# Nanobody side chains against a YbgC/FadM thioesterase

The target is a YbgC/FadM family acyl-CoA thioesterase from Bacillota.

Target sequence: MVLSTEIRVRYQETDQMGVVYHANYLVWFEVGRTNLIRKLGFSYPILEAKGILLPVVDVGAQYRDSAKYDDVVVVETEIEEIGPSKIVFHYCIKRKADQKLLATGHTKHIWVSREMKRIRLSEKCPELYNQLLKLQSTNTE

Starting nanobody (both chains numbered sequentially): QVQLVESGGGLVQPGRSLRLSCAASGYFFILLALAWYRQAPGKQRELVASIMSGGSTNYADSVKGRFTISRDNGKNTVYLQMNSLKPEDTAVYYCNVVGTDYWGQGTQVTVSS

Predicted structure:
């Protein structure tokens, strides 16, 4: 299941030549992932109120082409891998106007308590865990 | 890959202040949750304070009201402001990317009269 999120590139996200800084692509990954979780009826504030935190433990990105000021980009987010205490998201970023692939990437996460100890989402919030399982790609090895 | 370098430790008298810094490599710093841990001789490493990517913080009970964690995403740096230091705060202080094996080398803080 792929969730699409549209973002219009702001001037603040670009350098003097109107080209988007690479770090902002990572912020766009976050927008995509948080929107996915929100569509499942949760949000980071709701989860944090339950003592459930989701820090990033690894990130990778491949930059193919540049986004520019005032482009509309589409962030396509999907679940690449899920386990009881971990989740991996995959991202594609495309320019809406011409469908050009601008970047791909991933983020790896673990579920932790406020004490920064690993927890099992399957036990702490089975409702969300089961919804995330249903969204995972079925093309697993 | 993330590299972490702590600084700002030293020898201070009780009641004084220190500010620790943890400089991180990598442009994805803004996504990371970071924490300060400490380890006194012969004791287990313990969480002191943490800061999530969105800025929310958590503190060990023993340091609440005296220590403040903060981050400067422009400098890829996390700080620990340590006020009203006590001899019990003597330890090596480590910076960590939460949930990972990425640790700094540590900085010694010694509080004694």

All structures and binding outcomes here are computed predictions, with no measured affinities behind them.

## CDR3 and CDR2 around the target's Pro55

The first variant, Val98→Arg in the nanobody's CDR3, was a far poorer predicted binder than the starting design, which served as the initial reference. Val98 had rested against the target's Pro55 and Met116, and with arginine the complex could not be modelled reliably. A long, charged side chain probably fitted this nonpolar spot badly.

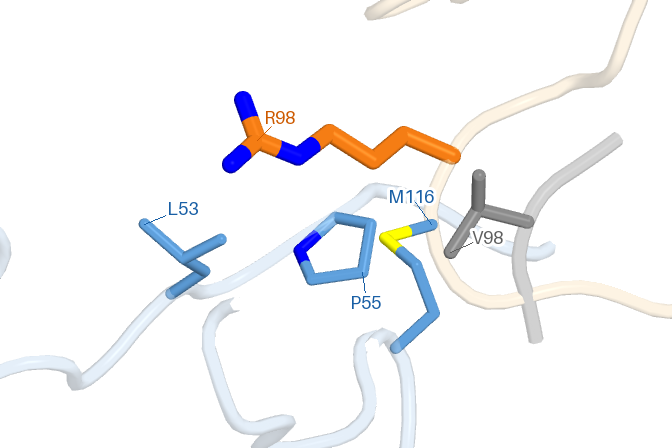
Val98→Arg near the target's Pro55 and Met116, with the old side chain gray, the new one orange and target residues blue. Dashes in these pictures mark polar contacts in a single prediction; only those that persist from model to model count as bonds in the text.

Met52→Phe in CDR2 also gave a much poorer predicted binder. The methionine had lain against the target's Leu53 and Pro55, and the variant had no dependable binding mode. Phenylalanine is hydrophobic too, so its rigid ring may have been the difficulty.

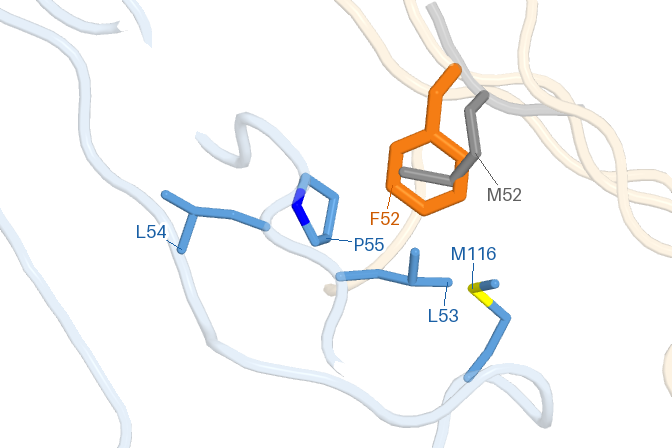
Met52→Phe beside the target's Leu53, Leu54, Pro55 and Met116.

Combining Met52→Ser with Val98→Leu made a far poorer predicted binder, again without a trustworthy placement. Serine removed nonpolar surface on one side of the target's Pro55 while leucine added bulk on another, and either could have been responsible.

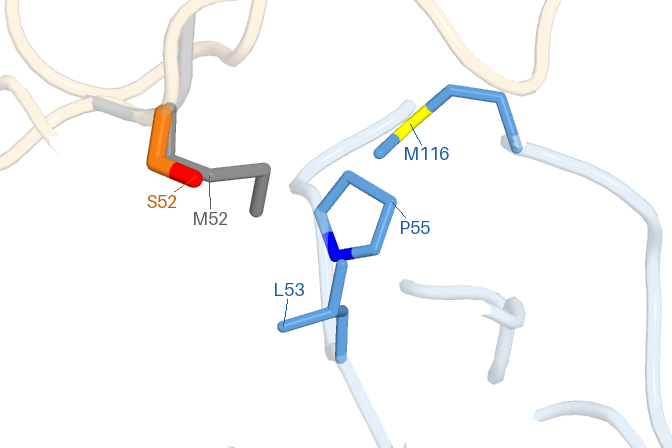
Met52→Ser, laid onto the earlier design's pose, near the target's Leu53, Pro55 and Met116.

## CDR1 and its neighbouring loops

With Ile30→Glu and Leu31→Trp in CDR1, plus Ser50→Asn in CDR2, the nanobody was a much poorer predicted binder. Ile30 had only grazed the target's Ala23 and Val27, Leu31 had met its Leu26, Val56 and Val59, and Ser50 had touched its Met116. Charge or extra bulk may have clashed with these nonpolar surfaces, but the model was too uncertain to say.

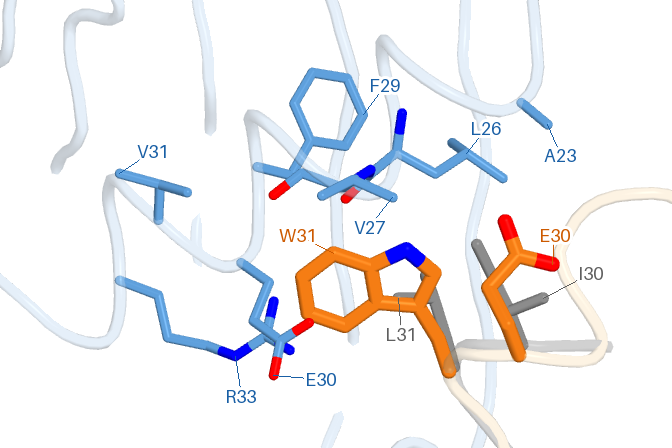
Leu31→Trp and Ile30→Glu, laid onto the earlier design's pose, near the target's Ala23, Leu26 and Val27.

Ser56→Tyr in CDR2 together with Gly99→Leu in CDR3 produced a better predicted binder, which became the reference. Both original residues had hardly reached the target. Tyr56 now leaned on the target's Glu48 and Leu53, and hydrogen-bonded to its Glu48 backbone and Arg114. Leu99 covered the target's Val57, Ile110 and Val112, although the nanobody's Thr100 lost touch with that Val57. Filling unused space plausibly helped, but the two contributions could not be separated.

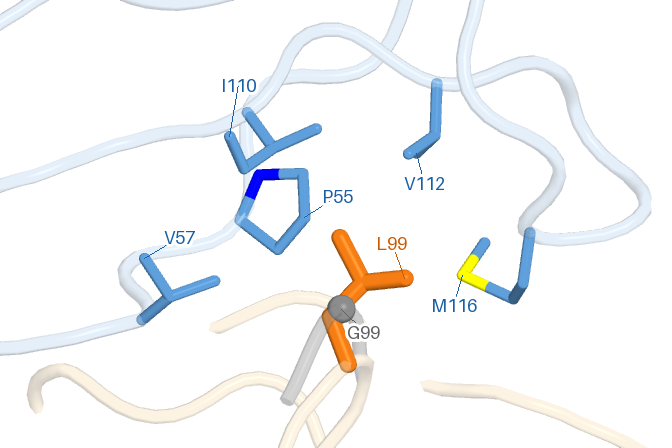
Gly99→Leu beside the target's Val57, Ile110 and Val112.

Leu32→Tyr in CDR1 yielded a far better predicted binder and was carried forward. The leucine had made no consistent contact, whereas tyrosine reached the target's Val56 and Val59, suggesting that its ring buried exposed hydrophobic surface. The nanobody's Ile30 also met the target's Leu26 and its Thr100 regained the target's Val57, while its Tyr27 left the target's Ala23.

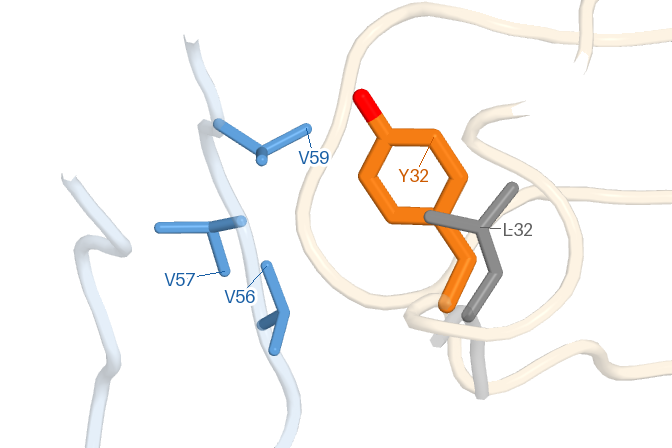
Leu32→Tyr beside the target's Val56, Val57 and Val59.

Next came Phe28→Ile in CDR1 with Met52→Phe, a poorer predicted binder. Ile28 kept contact with the target's Leu26 but no longer reached its Val59. Phe52 traded the target's Leu54 for Met116, and the nanobody's Tyr56 lost its hydrogen bond to the target's Glu48 backbone. New contacts from the nanobody's Tyr27 and Tyr32 apparently did not compensate.

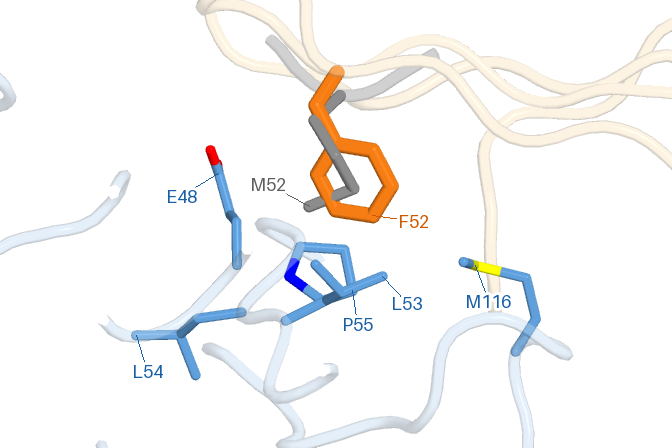
Met52→Phe among the target's Leu53, Leu54, Pro55 and Met116.

Three CDR1 replacements, Tyr27→His, Phe28→Tyr and Leu31→Met, gave a better predicted binder and the next reference. Tyr28 preserved the ring's contacts with the target's Leu26 and Val59 and added a hydrogen bond to its Ala61 backbone. Met31 touched the same residues as leucine had, while His27 gave up the target's Tyr63 and only brushed its Leu26. The new hydrogen bond was a plausible explanation, though it was not tested alone.

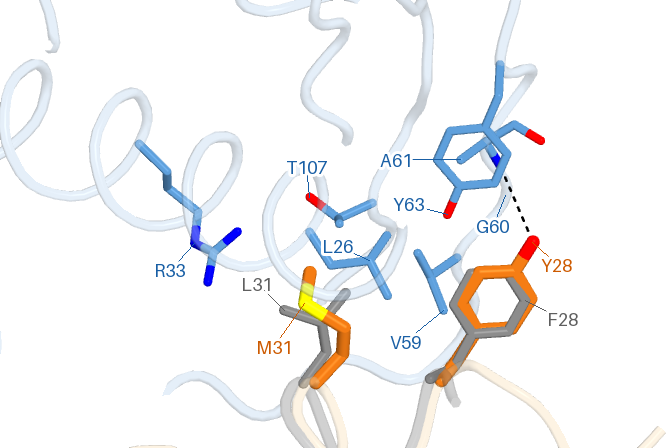
Phe28→Tyr and Leu31→Met near the target's Leu26, Val59 and Ala61.

The variant carrying Tyr28→Thr, Ile30→Leu and Ala33→Ile in CDR1, along with Leu99→Phe, was a far poorer predicted binder with no reliable docking arrangement. It removed the tyrosine that had bonded to the target's Ala61. It also enlarged Ala33, which had touched the target's Pro55, and put a ring where Leu99 had met the target's Val57, Ile110 and Val112. Crowding was possible, but no single cause could be assigned.

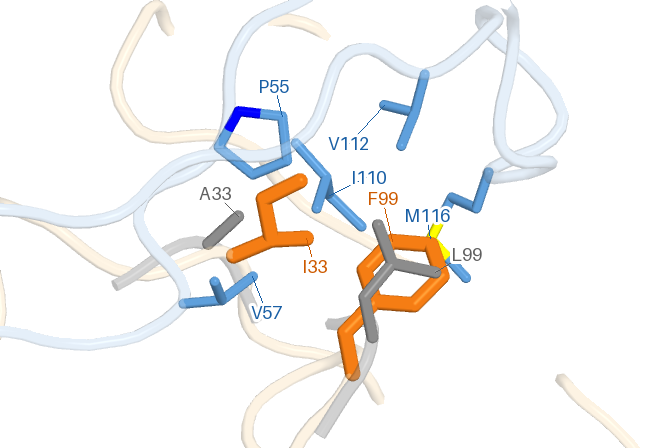
Leu99→Phe and Ala33→Ile near the target's Pro55, Val57, Ile110 and Val112.

## CDR2 near the target's Glu48, Leu53 and Arg114

On its own, Tyr56→Lys made a poorer predicted binder. Lysine still touched the target's Glu48 but formed no salt bridge, and the tyrosine's hydrogen bonds and contact with the target's Leu53 disappeared. The nanobody's Ala33 and Met52 also lost contacts. Positive charge may have been unhelpful so near the target's Arg114.

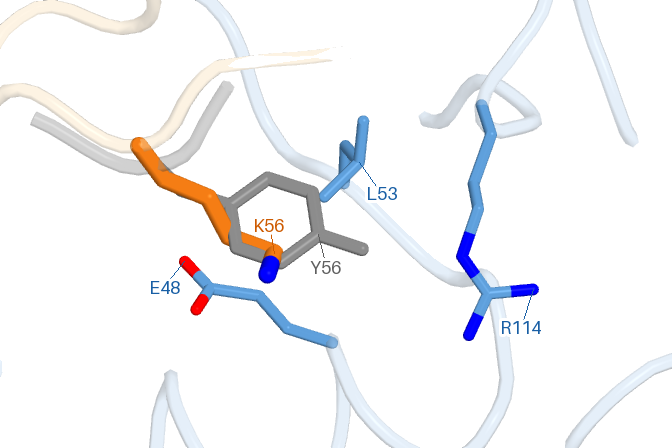
Tyr56→Lys beside the target's Glu48, Leu53 and Arg114.

Met52→Phe, tried alone on this later reference, again gave a poorer predicted binder, though less drastically than at first. The ring kept the target's Leu53 and Pro55 and exchanged its Leu54 for Met116, while the nanobody's Ala33 slipped off that Pro55. Flexible methionine probably followed this surface more closely.

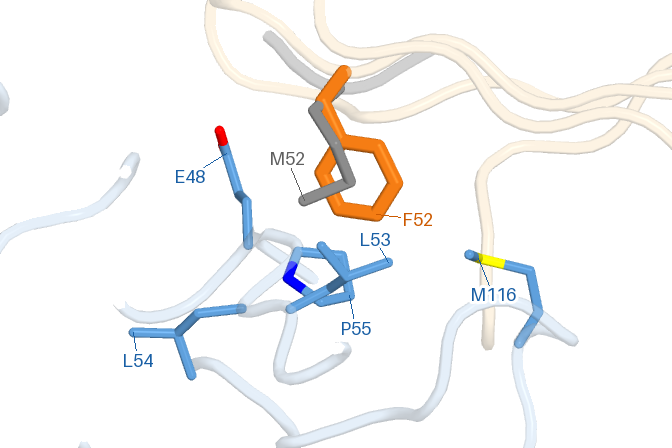
Met52→Phe near the target's Glu48, Leu53, Leu54, Pro55 and Met116.

Ser53→Gly, Tyr56→Leu and Asn58→Met in CDR2, with Thr100→Gln in CDR3, resulted in a much poorer predicted binder. Gly53 lost serine's faint contact with the target's Glu30, and Leu56 touched only the target's Glu48, without hydrogen bonds. Met58 spread over the target's Leu53, Arg114 and Met116 but surrendered asparagine's bond to the Arg114 backbone. Gln100 swapped side-chain packing for a hydrogen bond to the target's Val57 backbone. These mixed changes did not clearly explain so large a drop.

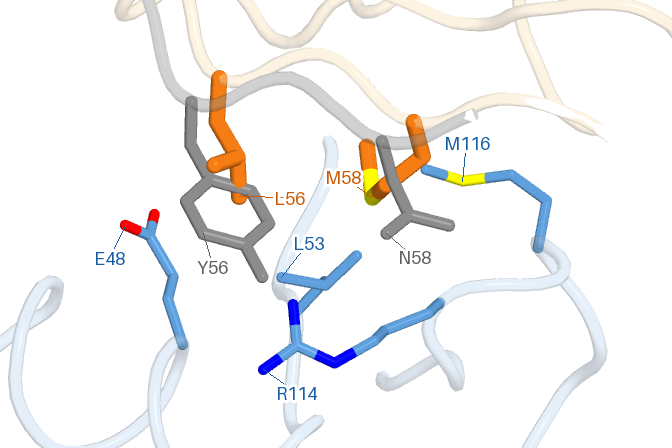
Tyr56→Leu and Asn58→Met near the target's Glu48, Leu53, Arg114 and Met116.

A variant with Ile30→Leu, Tyr56→Leu, Asn58→Ile and Leu99→Ile was a better predicted binder and took over as the reference. Leu30 added the target's Ala23 to its contact with Leu26, and Ile99 kept the target's Val57, Ile110 and Val112. Leu56 and Ile58 rested on the target's Glu48 and Arg114, respectively, without the earlier hydrogen bonds, so those bonds were dispensable in this combination. Nonpolar fit may have improved, but the contacts did not reveal which replacement mattered.

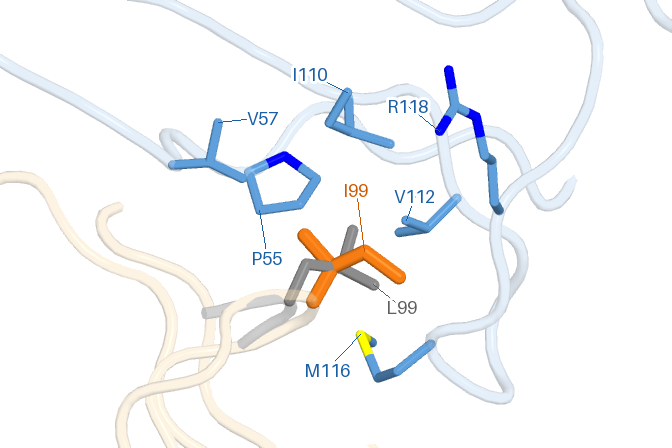
Leu99→Ile beside the target's Val57, Ile110 and Val112.

## CDR1 position 28 and the strand bearing the target's Ala61

Pairing Tyr28→Phe with Met52→Ala gave a far poorer predicted binder that could not be placed with confidence. Phenylalanine lacked the hydroxyl for bonding to the target's Ala61, and alanine offered little to its Leu53 and Pro55. Earlier references had docked with Phe28, so shortening Met52 was the stronger suspect.

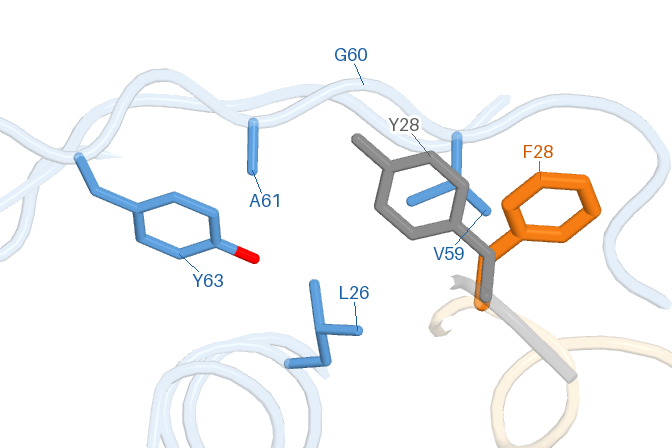
Tyr28→Phe, laid onto the earlier design's pose, near the target's Leu26, Val59 and Ala61.

Tyr28→Asn, Val98→Gly and Thr100→Gln likewise added up to a much poorer predicted binder, whose binding mode was uncertain. Tyr28 had covered the target's Leu26, Val59 and Gly60, Val98 its Pro55 and Met116, and Thr100 its Val57. Losing nonpolar surface at several sites was the likely problem.

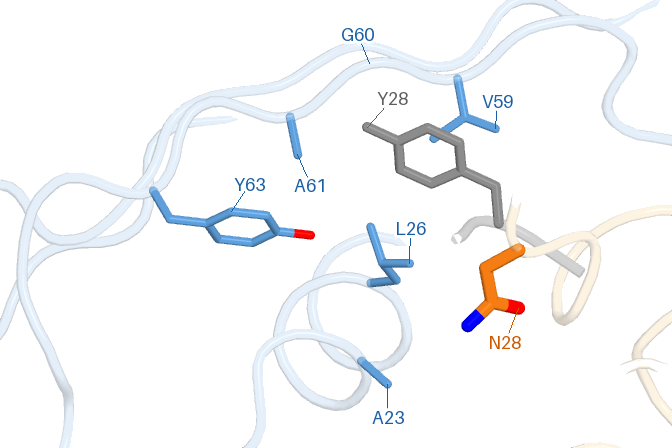
Tyr28→Asn, laid onto the earlier design's pose, near the target's Leu26, Val59, Gly60 and Ala61.

With Tyr28→Thr and Leu56→Ile, the design was a poorer predicted binder. Thr28 still touched the target's Leu26 and Val59 but lost its Gly60 and the hydrogen bond to its Ala61. The nanobody's His27 gained a hydrogen bond to the target's Tyr63, while its Leu30 left the target's Leu26. Since Ile56 kept leucine's contact with the target's Glu48, the missing tyrosine was the likelier cause.

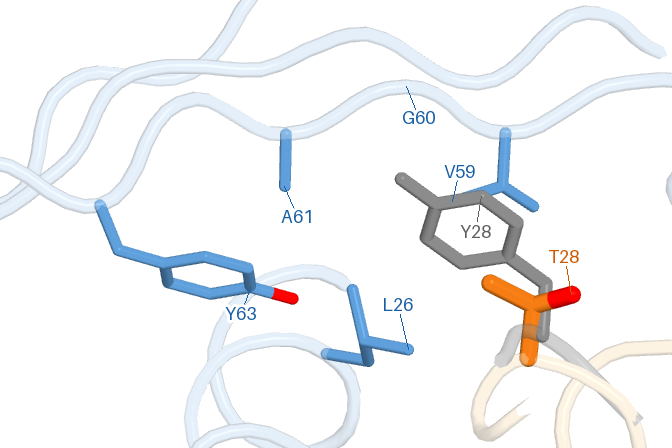
Tyr28→Thr beside the target's Leu26, Val59, Gly60 and Ala61.

## The whole interface

The best design was the variant that introduced Leu30, Leu56, Ile58 and Ile99 while retaining His27, Tyr28, Met31 and Tyr32. It was a far better predicted binder than the start, with a confidently modelled interface.

Final sequence: QVQLVESGGGLVQPGRSLRLSCAASGHYFLMYALAWYRQAPGKQRELVASIMSGGLTIYADSVKGRFTISRDNGKNTVYLQMNSLKPEDTAVYYCNVVITDYWGQGTQVTVSS

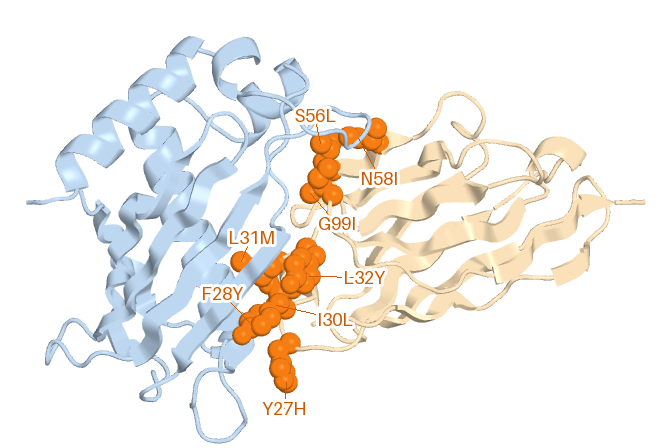
The final complex, with the target pale blue, the nanobody pale orange and side chains that differ from the start as orange spheres.

The predictions favored broad nonpolar coverage of this target. In the nanobody's CDR1, that meant Tyr32 over the target's Val56, Val57 and Val59, the clearest single gain. Tyr28 supplied a ring against the target's Leu26 and Val59 and a hydrogen bond to its Ala61 backbone, while Leu30 and Met31 also covered that Leu26.

Around the target's Pro55, the models preferred the nanobody's flexible Met52 and compact Val98, with its Ser50 and framework Leu47 against the target's Met116. An aliphatic residue at nanobody position 99 suited the target's Val57, Ile110 and Val112, supported by Thr100. Nanobody positions 56 and 58 accepted either hydrogen-bonding or aliphatic side chains, depending on the combination.

The predictions argued against Arg98, Lys56 and Phe52 in the nanobody, each tested alone. Less directly, they also disfavored shrinking its positions 28, 52 or 98, and putting bulky rings at 31 or 99.